# A nanobody against a bacterial XRE-family transcriptional regulator

The starting design is a nanobody of 122 residues, and the modelling cannot say with confidence how it sits on its target, a bacterial transcriptional regulator of the XRE family. Every structure and every effect on binding described here is computed, not measured.

The target sequence: MKKTIPGWDDTRITSSSGNIFVDLGFDEAEAQIMAMRVELMVSIEKHIAAQGWTQAEAAKRLGITQPRVSKLKKGAWDEFSVDMLLTLAARAGLHPELRLAA

The starting nanobody: EVQLLESGGGEVQPGGSLRLSCAASGFTISDYWMSWYRQAPGKQREWVSTIFNIGRTRYAESVKGRFTISRDNAKNTLYLQMSSLRAEDTAVYYCAKLVFDRDDGEYELDSWGQGTLVTVKP

Predicted structure:
Amino acid sequence: MKKTIPGWDDTRITSSSGNIFVDLGFDEAEAQIMAMRVELMVSIEKHIAAQGWTQAEAAKRLGITQPRVSKLKKGAWDEFSVDMLLTLAARAGLHPELRLAA
Amino acid sequence: EVQLLESGGGEVQPGGSLRLSCAASGFTISDYWMSWYRQAPGKQREWVSTIFNIGRTRYAESVKGRFTISRDNAKNTLYLQMSSLRAEDTAVYYCAKLVFDRDDGEYELDSWGQGTLVTVKP
């Protein structure tokens, strides 16, 4: 449950119009990679939910431990590399592709 | 029930030191990003420092080298050691639990305490 502090207009640290990692002191290049990690984690978690997998089923399909699945669900981005997340996405049945936007 | 209780604020001379504490209950602080924010009267919220769940730390440029964020996982308590304090550090300091909102794909401040006032005398 969210609480409101007087004088605080928005409690969100949004990634939709900017990059949260810039606000936390990472440079722009680092921030881009970290945002990609978050996007991959979101995609994998949404897929797990859509499939109706329990934590144990997700762990088996992703080839990782249940505590590792829990960290994925908690958004522990700094514990998962881009390479690892791409591997997990592929194991989950997603079809990851890499695009560079100008 | 998630609760965060800040303490350790007070009045201090320029150049002085304070250690702020944030006792957490209802969750394990090492599982989340934990941050300090501050707000001076009439100003917007300013990020001060974050300790990530793996223990890596980050600081706002205005406090680097003067402030140290840390935690004691056994006491479930977050700390902010402040030194070389300046007048511009005067603010109410808040600790905050950050969570990932999977519906929106965004991080957000989930819970925070009532704050502790730090006043650096002119």

Residues are numbered sequentially along each chain, with no antibody numbering scheme. In each round, a script makes one substitution in the best design so far.

## CDR3 and the helix around target Glu45

Round 1 is Arg102→Glu in CDR3, which, if tested, should come out ahead of the starting design. The nanobody now takes up a defined position, with Glu102 resting against target Glu45. That puts like charges side by side, so charge pairing does not explain the gain, and there are no reliable arginine contacts to compare. Perhaps the shorter side chain is easier to accommodate. Glu102 is carried forward.

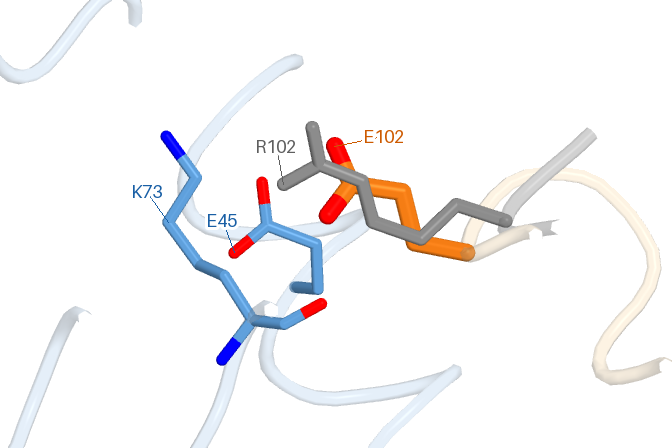
Arg102→Glu near target Glu45 and Lys73, with the old side chain in gray, the new one in orange and target residues in blue. Each close-up shows one of several predicted models, with close polar atoms joined by dashes; the description keeps to bonds found in a majority of the models.

Following Phe100→Trp in round 2, the nanobody is predicted to bind less tightly than the best design so far. Phe100, also in CDR3, lies against target Val38, Val42, Lys74 and Gly75, where the valines offer a phenyl ring a hydrophobic surface. With tryptophan, the nanobody can no longer be placed reliably. The likely reading is that this site has too little room for an indole, and Phe100 stays.

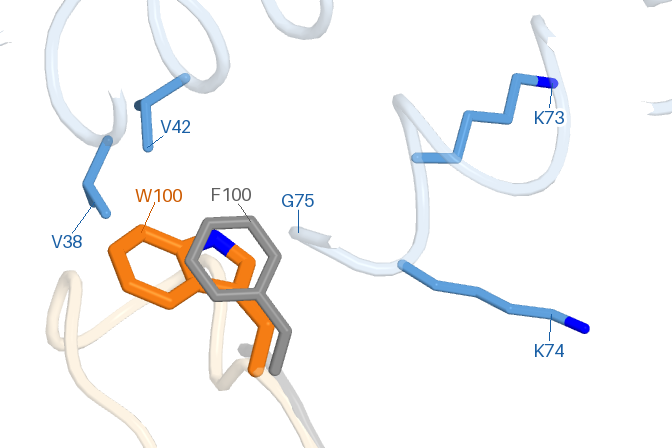
Phe100→Trp with target Val38, Val42, Lys73, Lys74 and Gly75.

## CDR2 and CDR1 along target Lys71 to Glu79

In round 3, Ile54→Gly in CDR2 leaves the predicted hold on the target tighter. The isoleucine touches target Asp78 and Glu79 and hydrogen-bonds to Asp78 through its backbone. Glycine keeps only the hydrogen bond, and the neighbouring binder Asn53 loses its own backbone bond to Asp78. The contacts alone therefore do not account for the improvement. Glycine can adopt backbone angles that are difficult for a β-branched residue, which may let this turn sit more comfortably around the aspartate. Gly54 is kept.

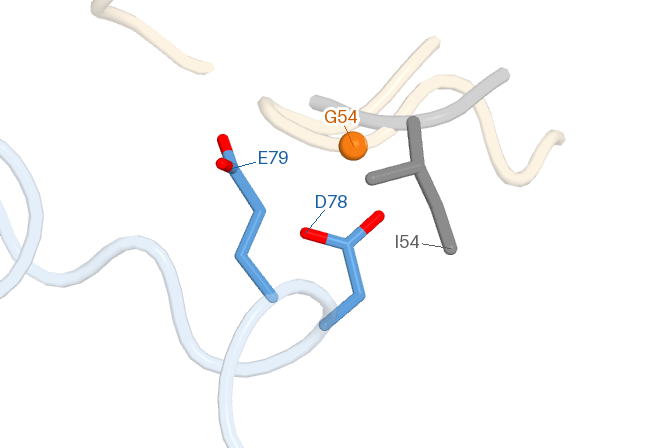
Ile54→Gly with target Asp78 and Glu79.

Round 4 tries Ser30→Glu in CDR1, which should come out about level with the best design so far. The serine's backbone hydrogen-bonds to target Lys71, whereas the glutamate makes no lasting contact with the target. One might expect a salt bridge to the lysine, but none appears, and the lost bond seems to matter little. The design retains Ser30.

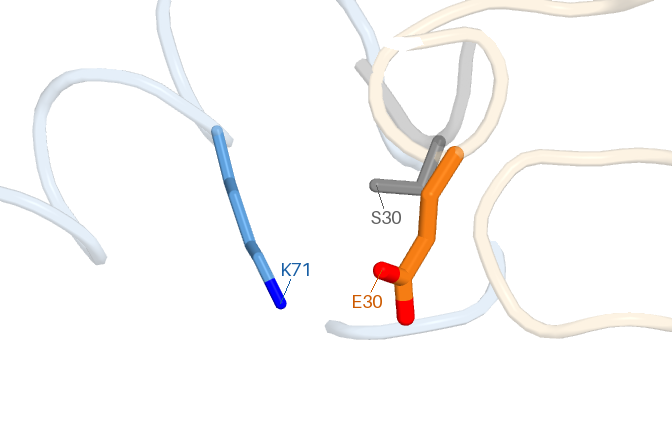
Ser30→Glu with target Lys71.

After Gly54→Asn in round 5, the nanobody is expected to bind less tightly. Asparagine leans against target Asp78 but lacks the backbone hydrogen bond that glycine makes to it. Asparagine often stands in for glycine in turns, yet here even this side chain appears to disturb the fit. Gly54 remains.

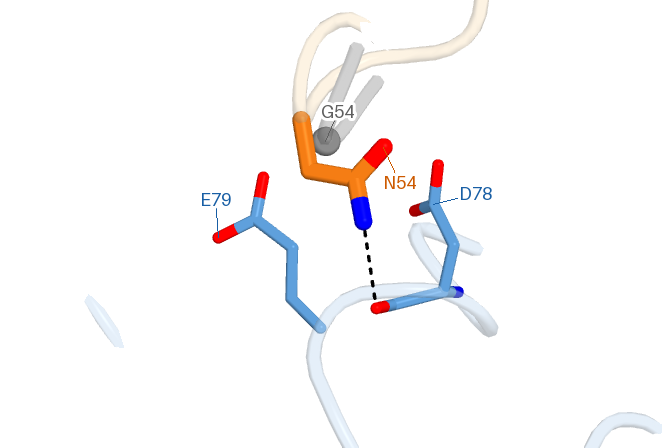
Gly54→Asn with target Asp78 and Glu79.

## CDR3 and the target's N-terminal segment

Leu109→His, in round 6, loosens the modelled hold relative to the best design so far. Leu109 nestles among target Trp8, Thr11 and Ile13, and its main chain pairs with that of Thr11. Histidine touches target Ile5 and Ile13 and gives up that pairing. The disturbance spreads: binder Tyr37 leaves target Trp8, binder Gln39 loses its bond to the backbone of target Pro6, and binder Tyr107 loses its main-chain bond with target Ile13, though it gains contact with target Gly75. A polar ring seems a poor replacement for a leucine that helps seat this whole segment. Leu109 stays.

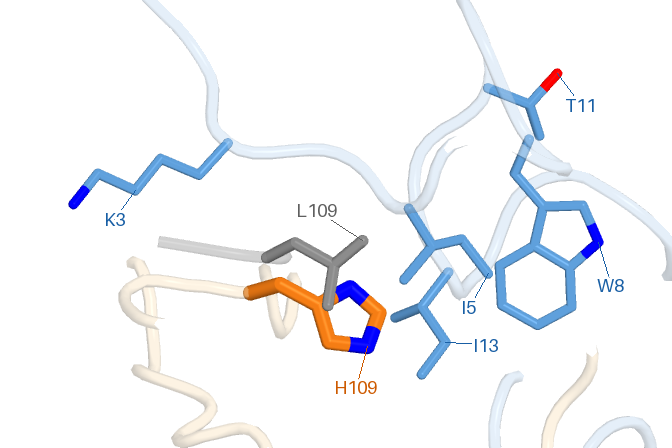
Leu109→His with target Lys3, Ile5, Trp8, Thr11 and Ile13.

## CDR2 between target Phe26 and Asp78

Round 7 brings Arg58→Gly, which should outperform the best design so far if tested. Arg58 hydrogen-bonds to the backbone of target Gly25 and lies against Phe26, while glycine only grazes target Leu24 and Phe26. New contacts form elsewhere, however. Binder Lys64 takes over the bond to Gly25, binder Arg56 settles against target Asp78, and binder Tyr107 against target Ile13. Removing the long side chain plausibly lets the surrounding surfaces fit together better. Gly58 is carried forward.

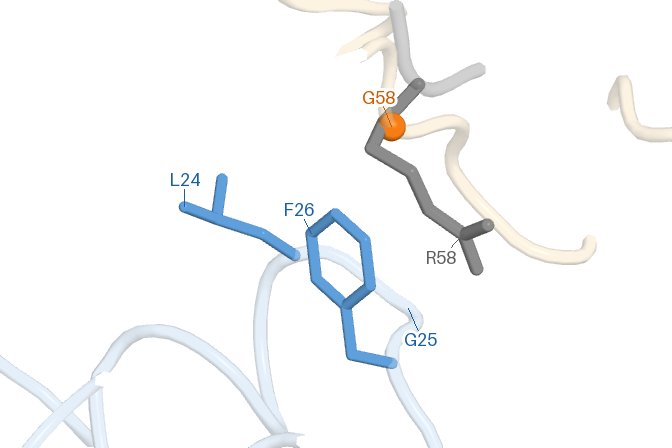
Arg58→Gly with target Leu24, Gly25 and Phe26.

Following Gly54→His in round 8, predicted binding is far weaker. Histidine keeps the backbone bond to target Asp78 and adds contact with Asp78 and Glu79, so locally it looks like a gain. But binder Gly55 and Arg56 both lose their backbone bonds to Asp78, and binder Trp33 loses touch with target Ile20. Isoleucine, asparagine and histidine have now all fared worse than glycine, which suggests that the shape of this turn matters more than any surface a side chain adds. The design keeps Gly54.

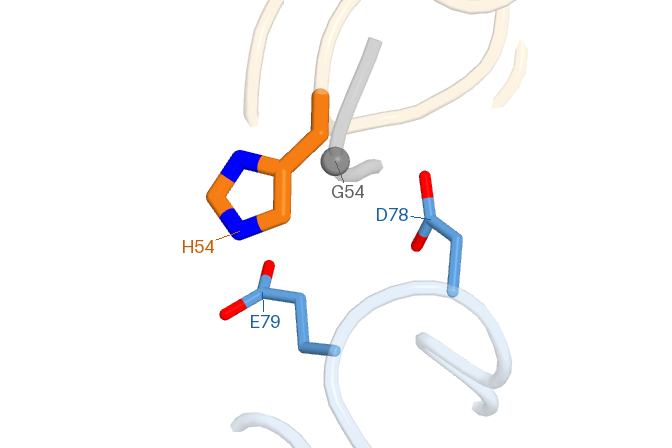
Gly54→His with target Asp78 and Glu79.

In round 9, Gly55→Lys leaves the computed grip looser. Gly55 hydrogen-bonds to target Asp78 through its backbone. Lysine merely brushes that residue, and the backbone bond from binder Arg56 goes as well. No salt bridge forms to compensate, so this aspartate appears better served by the loop's main chain than by an added positive charge. Gly55 is retained.

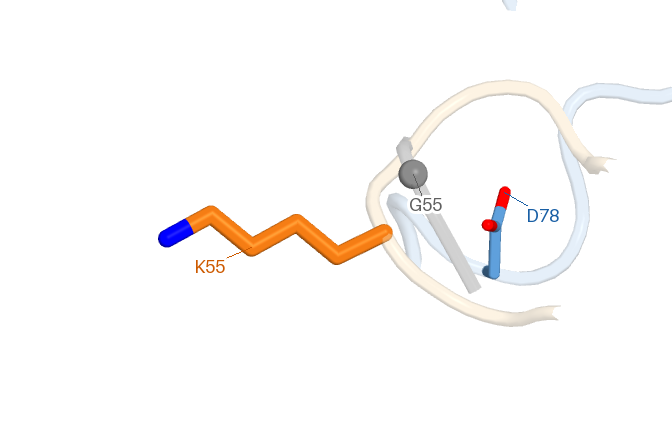
Gly55→Lys with target Asp78.

Tyr59→Gln, the substitution in round 10, should finish roughly even with the best design so far. Either residue makes only glancing contact with target Leu24 and Gly25. Binder Lys64 loses its bond to the Gly25 backbone at no evident cost, which argues against that bond being the main reason for the gain in round 7. Tyr59 stays.

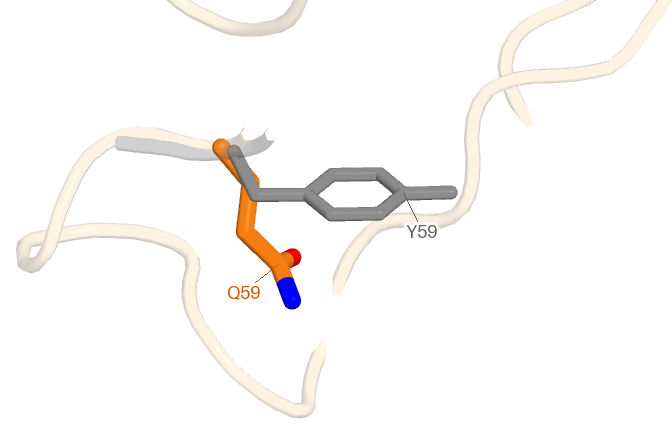
Tyr59→Gln, with no target residue close enough to be drawn.

## Across the interface: all three CDRs

With Glu102→Val in round 11, the nanobody is predicted to bind more tightly than the best design so far. Valine preserves the contact with target Glu45 while removing the neighbouring negative charge. Binder Phe100 also regains contact with target Val42, though it did so in round 8 too, so that alone says little. Relief of repulsion is the natural inference. Since arginine fared worse than glutamate, the preference seems to be for a compact, uncharged side chain over an oppositely charged one. Val102 is carried forward.

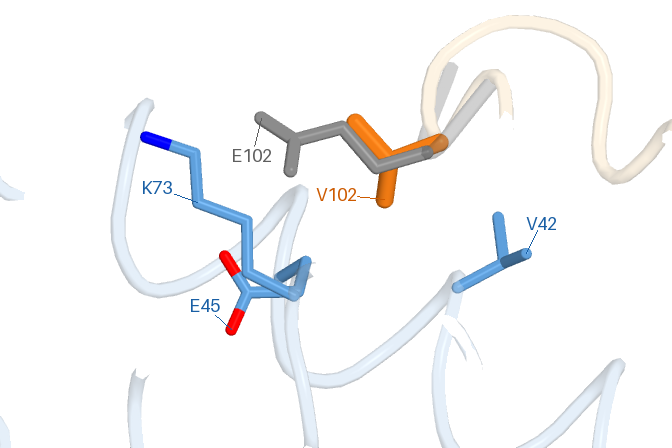
Glu102→Val with target Val42, Glu45 and Lys73.

Round 12, Ile29→Leu in CDR1, leaves the predicted hold about as it was. Neither residue is in sustained contact with the target, so exchanging one hydrophobic isomer for the other presumably changes little at the interface. Ile29 remains.

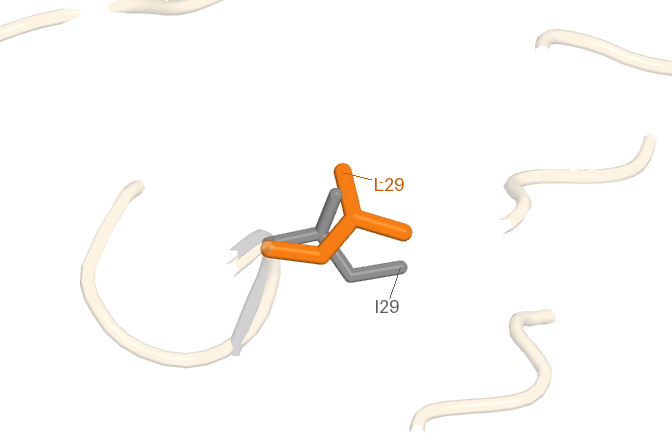
Ile29→Leu, with no target residue near enough to be shown.

If Glu108→Tyr from round 13 is tested, it should come out about level with the best design so far. Both residues lie along target Thr11 and Arg12, and with the tyrosine, binder Val102 also reaches target Val42. Glu108 makes no salt bridge to Arg12, which may be why its charge is dispensable. The design keeps Glu108.

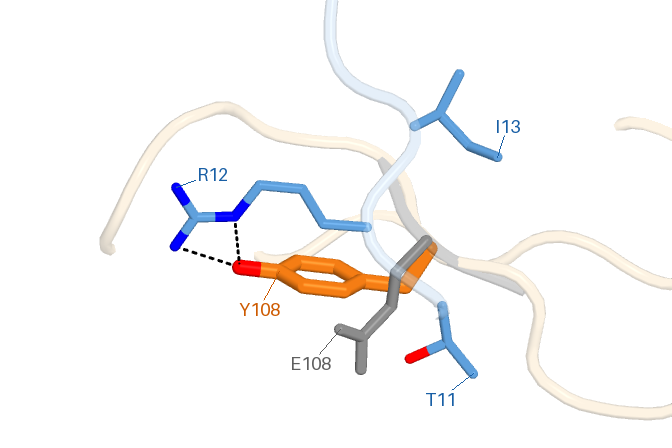
Glu108→Tyr with target Thr11, Arg12 and Ile13.

Following Arg56→Thr in round 14, the nanobody is expected to bind about as tightly as before. Arg56, in CDR2, rests on target Phe26, Trp77 and Asp78, forms a salt bridge with target Glu30, and bonds to Asp78 through its backbone. Threonine gives up the salt bridge, keeps the rest and adds a side-chain hydrogen bond to Asp78. Elsewhere, binder Phe52 gains contact with target Phe21, while binder Leu98 parts from target Ile13. The gains and losses appear to cancel, and Arg56 stays.

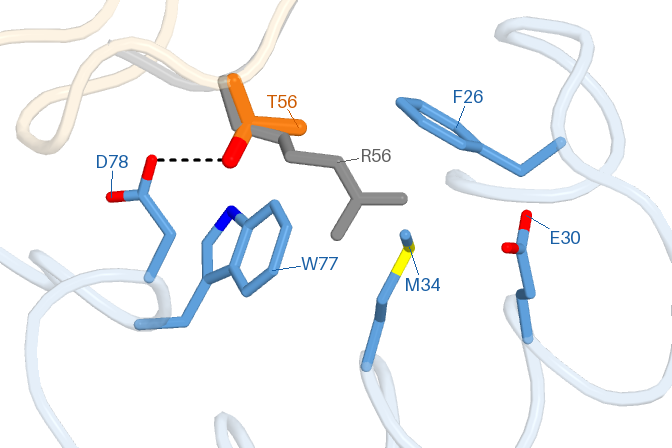
Arg56→Thr with target Phe26, Glu30, Met34, Trp77 and Asp78.

In round 15, Leu109→Val weakens the modelled hold. Leucine's contacts with target Trp8 and Thr11 disappear, along with its main-chain pairing to Thr11, and valine only skims target Ile5. Binder Tyr37 again leaves Trp8, and binder Gln39 loses its bonds to target Pro6 and Trp8. Hydrophobicity alone is apparently not enough. Taken with the histidine result, this suggests that the site depends on leucine's reach and shape, and Leu109 is retained.

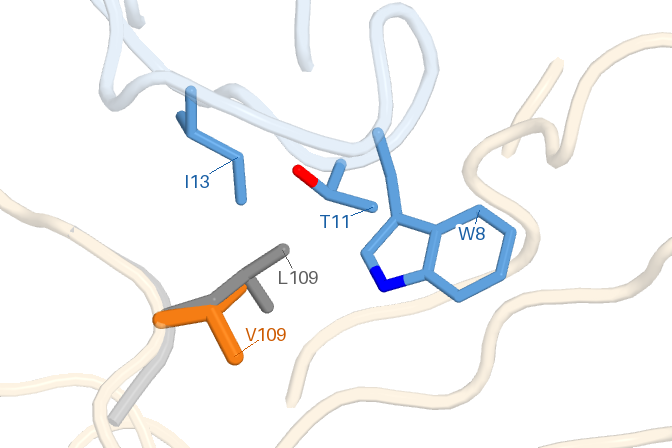
Leu109→Val with target Trp8, Thr11 and Ile13.

Round 16 tries Arg56→Leu, which should fall behind the best design so far. Leucine still touches target Trp77 and Asp78 and keeps the backbone bond, but it loses both the contact with target Phe26 and the salt bridge to target Glu30. Binder Phe52 again picks up target Phe21 without making up the difference. Threonine kept Phe26 and supplied a new polar interaction, whereas leucine does neither, and either shortfall could explain the result. Arg56 remains.

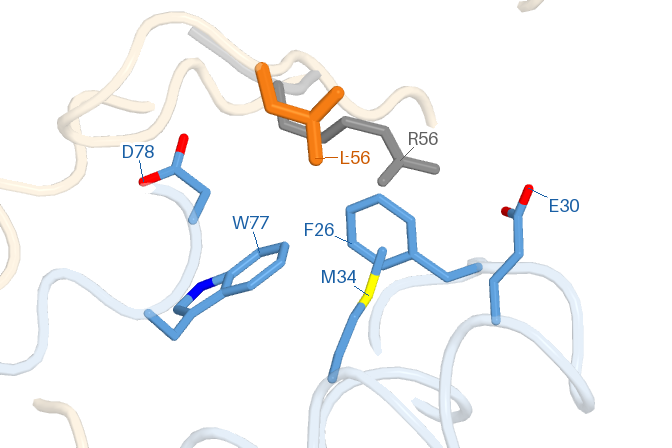
Arg56→Leu with target Phe26, Glu30, Met34, Trp77 and Asp78.

## The interface as a whole

The best design overall comes from round 11 and carries Ile54→Gly + Arg58→Gly + Arg102→Val. It is predicted to be far better than the starting design, although its modelled interface is only moderately confident.

Its sequence: EVQLLESGGGEVQPGGSLRLSCAASGFTISDYWMSWYRQAPGKQREWVSTIFNGGRTGYAESVKGRFTISRDNAKNTLYLQMSSLRAEDTAVYYCAKLVFDVDDGEYELDSWGQGTLVTVKP

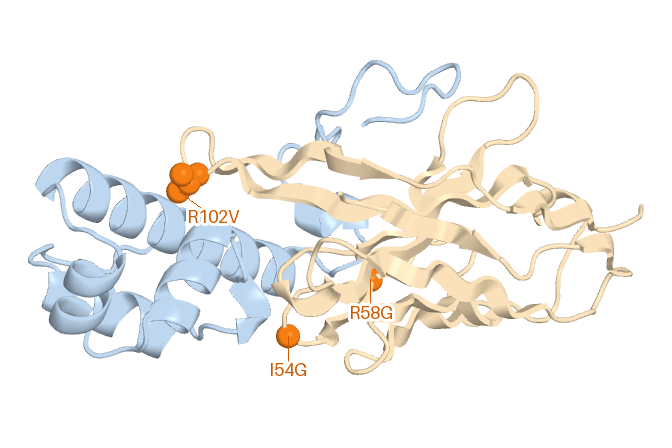
The whole final complex, with the target in pale blue, the binder in pale orange and the side chains that differ from the start as orange spheres.

The predictions favor a binder that engages three areas of this target. The first is the N-terminal segment, where binder Tyr37, Gln39, Arg45, Tyr94, Leu109 and Trp112 gather around target Trp8. Binder Tyr107 and Leu109 pair with the target's main chain, and binder Asp104 and Glu106 form salt bridges with target Arg12. Leucine is the preferred residue at binder position 109, where either a shorter branched side chain or a polar ring also costs framework contacts.

The second is target Asp78 and the hydrophobic patch of Ile20, Phe21, Leu24, Phe26 and Trp77. Binder Trp33, Trp47 and Phe52 cover the patch, though none was varied, while the backbone of binder residues 53 to 56 cradles the aspartate. Here the predictions favor glycine at positions 54, 55 and 58. At 56 they favor a side chain that both reaches target Phe26 and makes a polar interaction, as arginine and threonine do.

The third is the helix bearing target Val38, Val42 and Glu45, which is best met by phenylalanine at binder position 100 and a compact, neutral residue such as valine at 102. Binder positions 29, 30, 59 and 108 each tolerate the one alternative tried, without benefit. What the predictions advise against is adding side chains to the glycines of the CDR2 turn, enlarging the ring at 100, or placing a charge at 55 or 102 simply because an opposite charge lies nearby.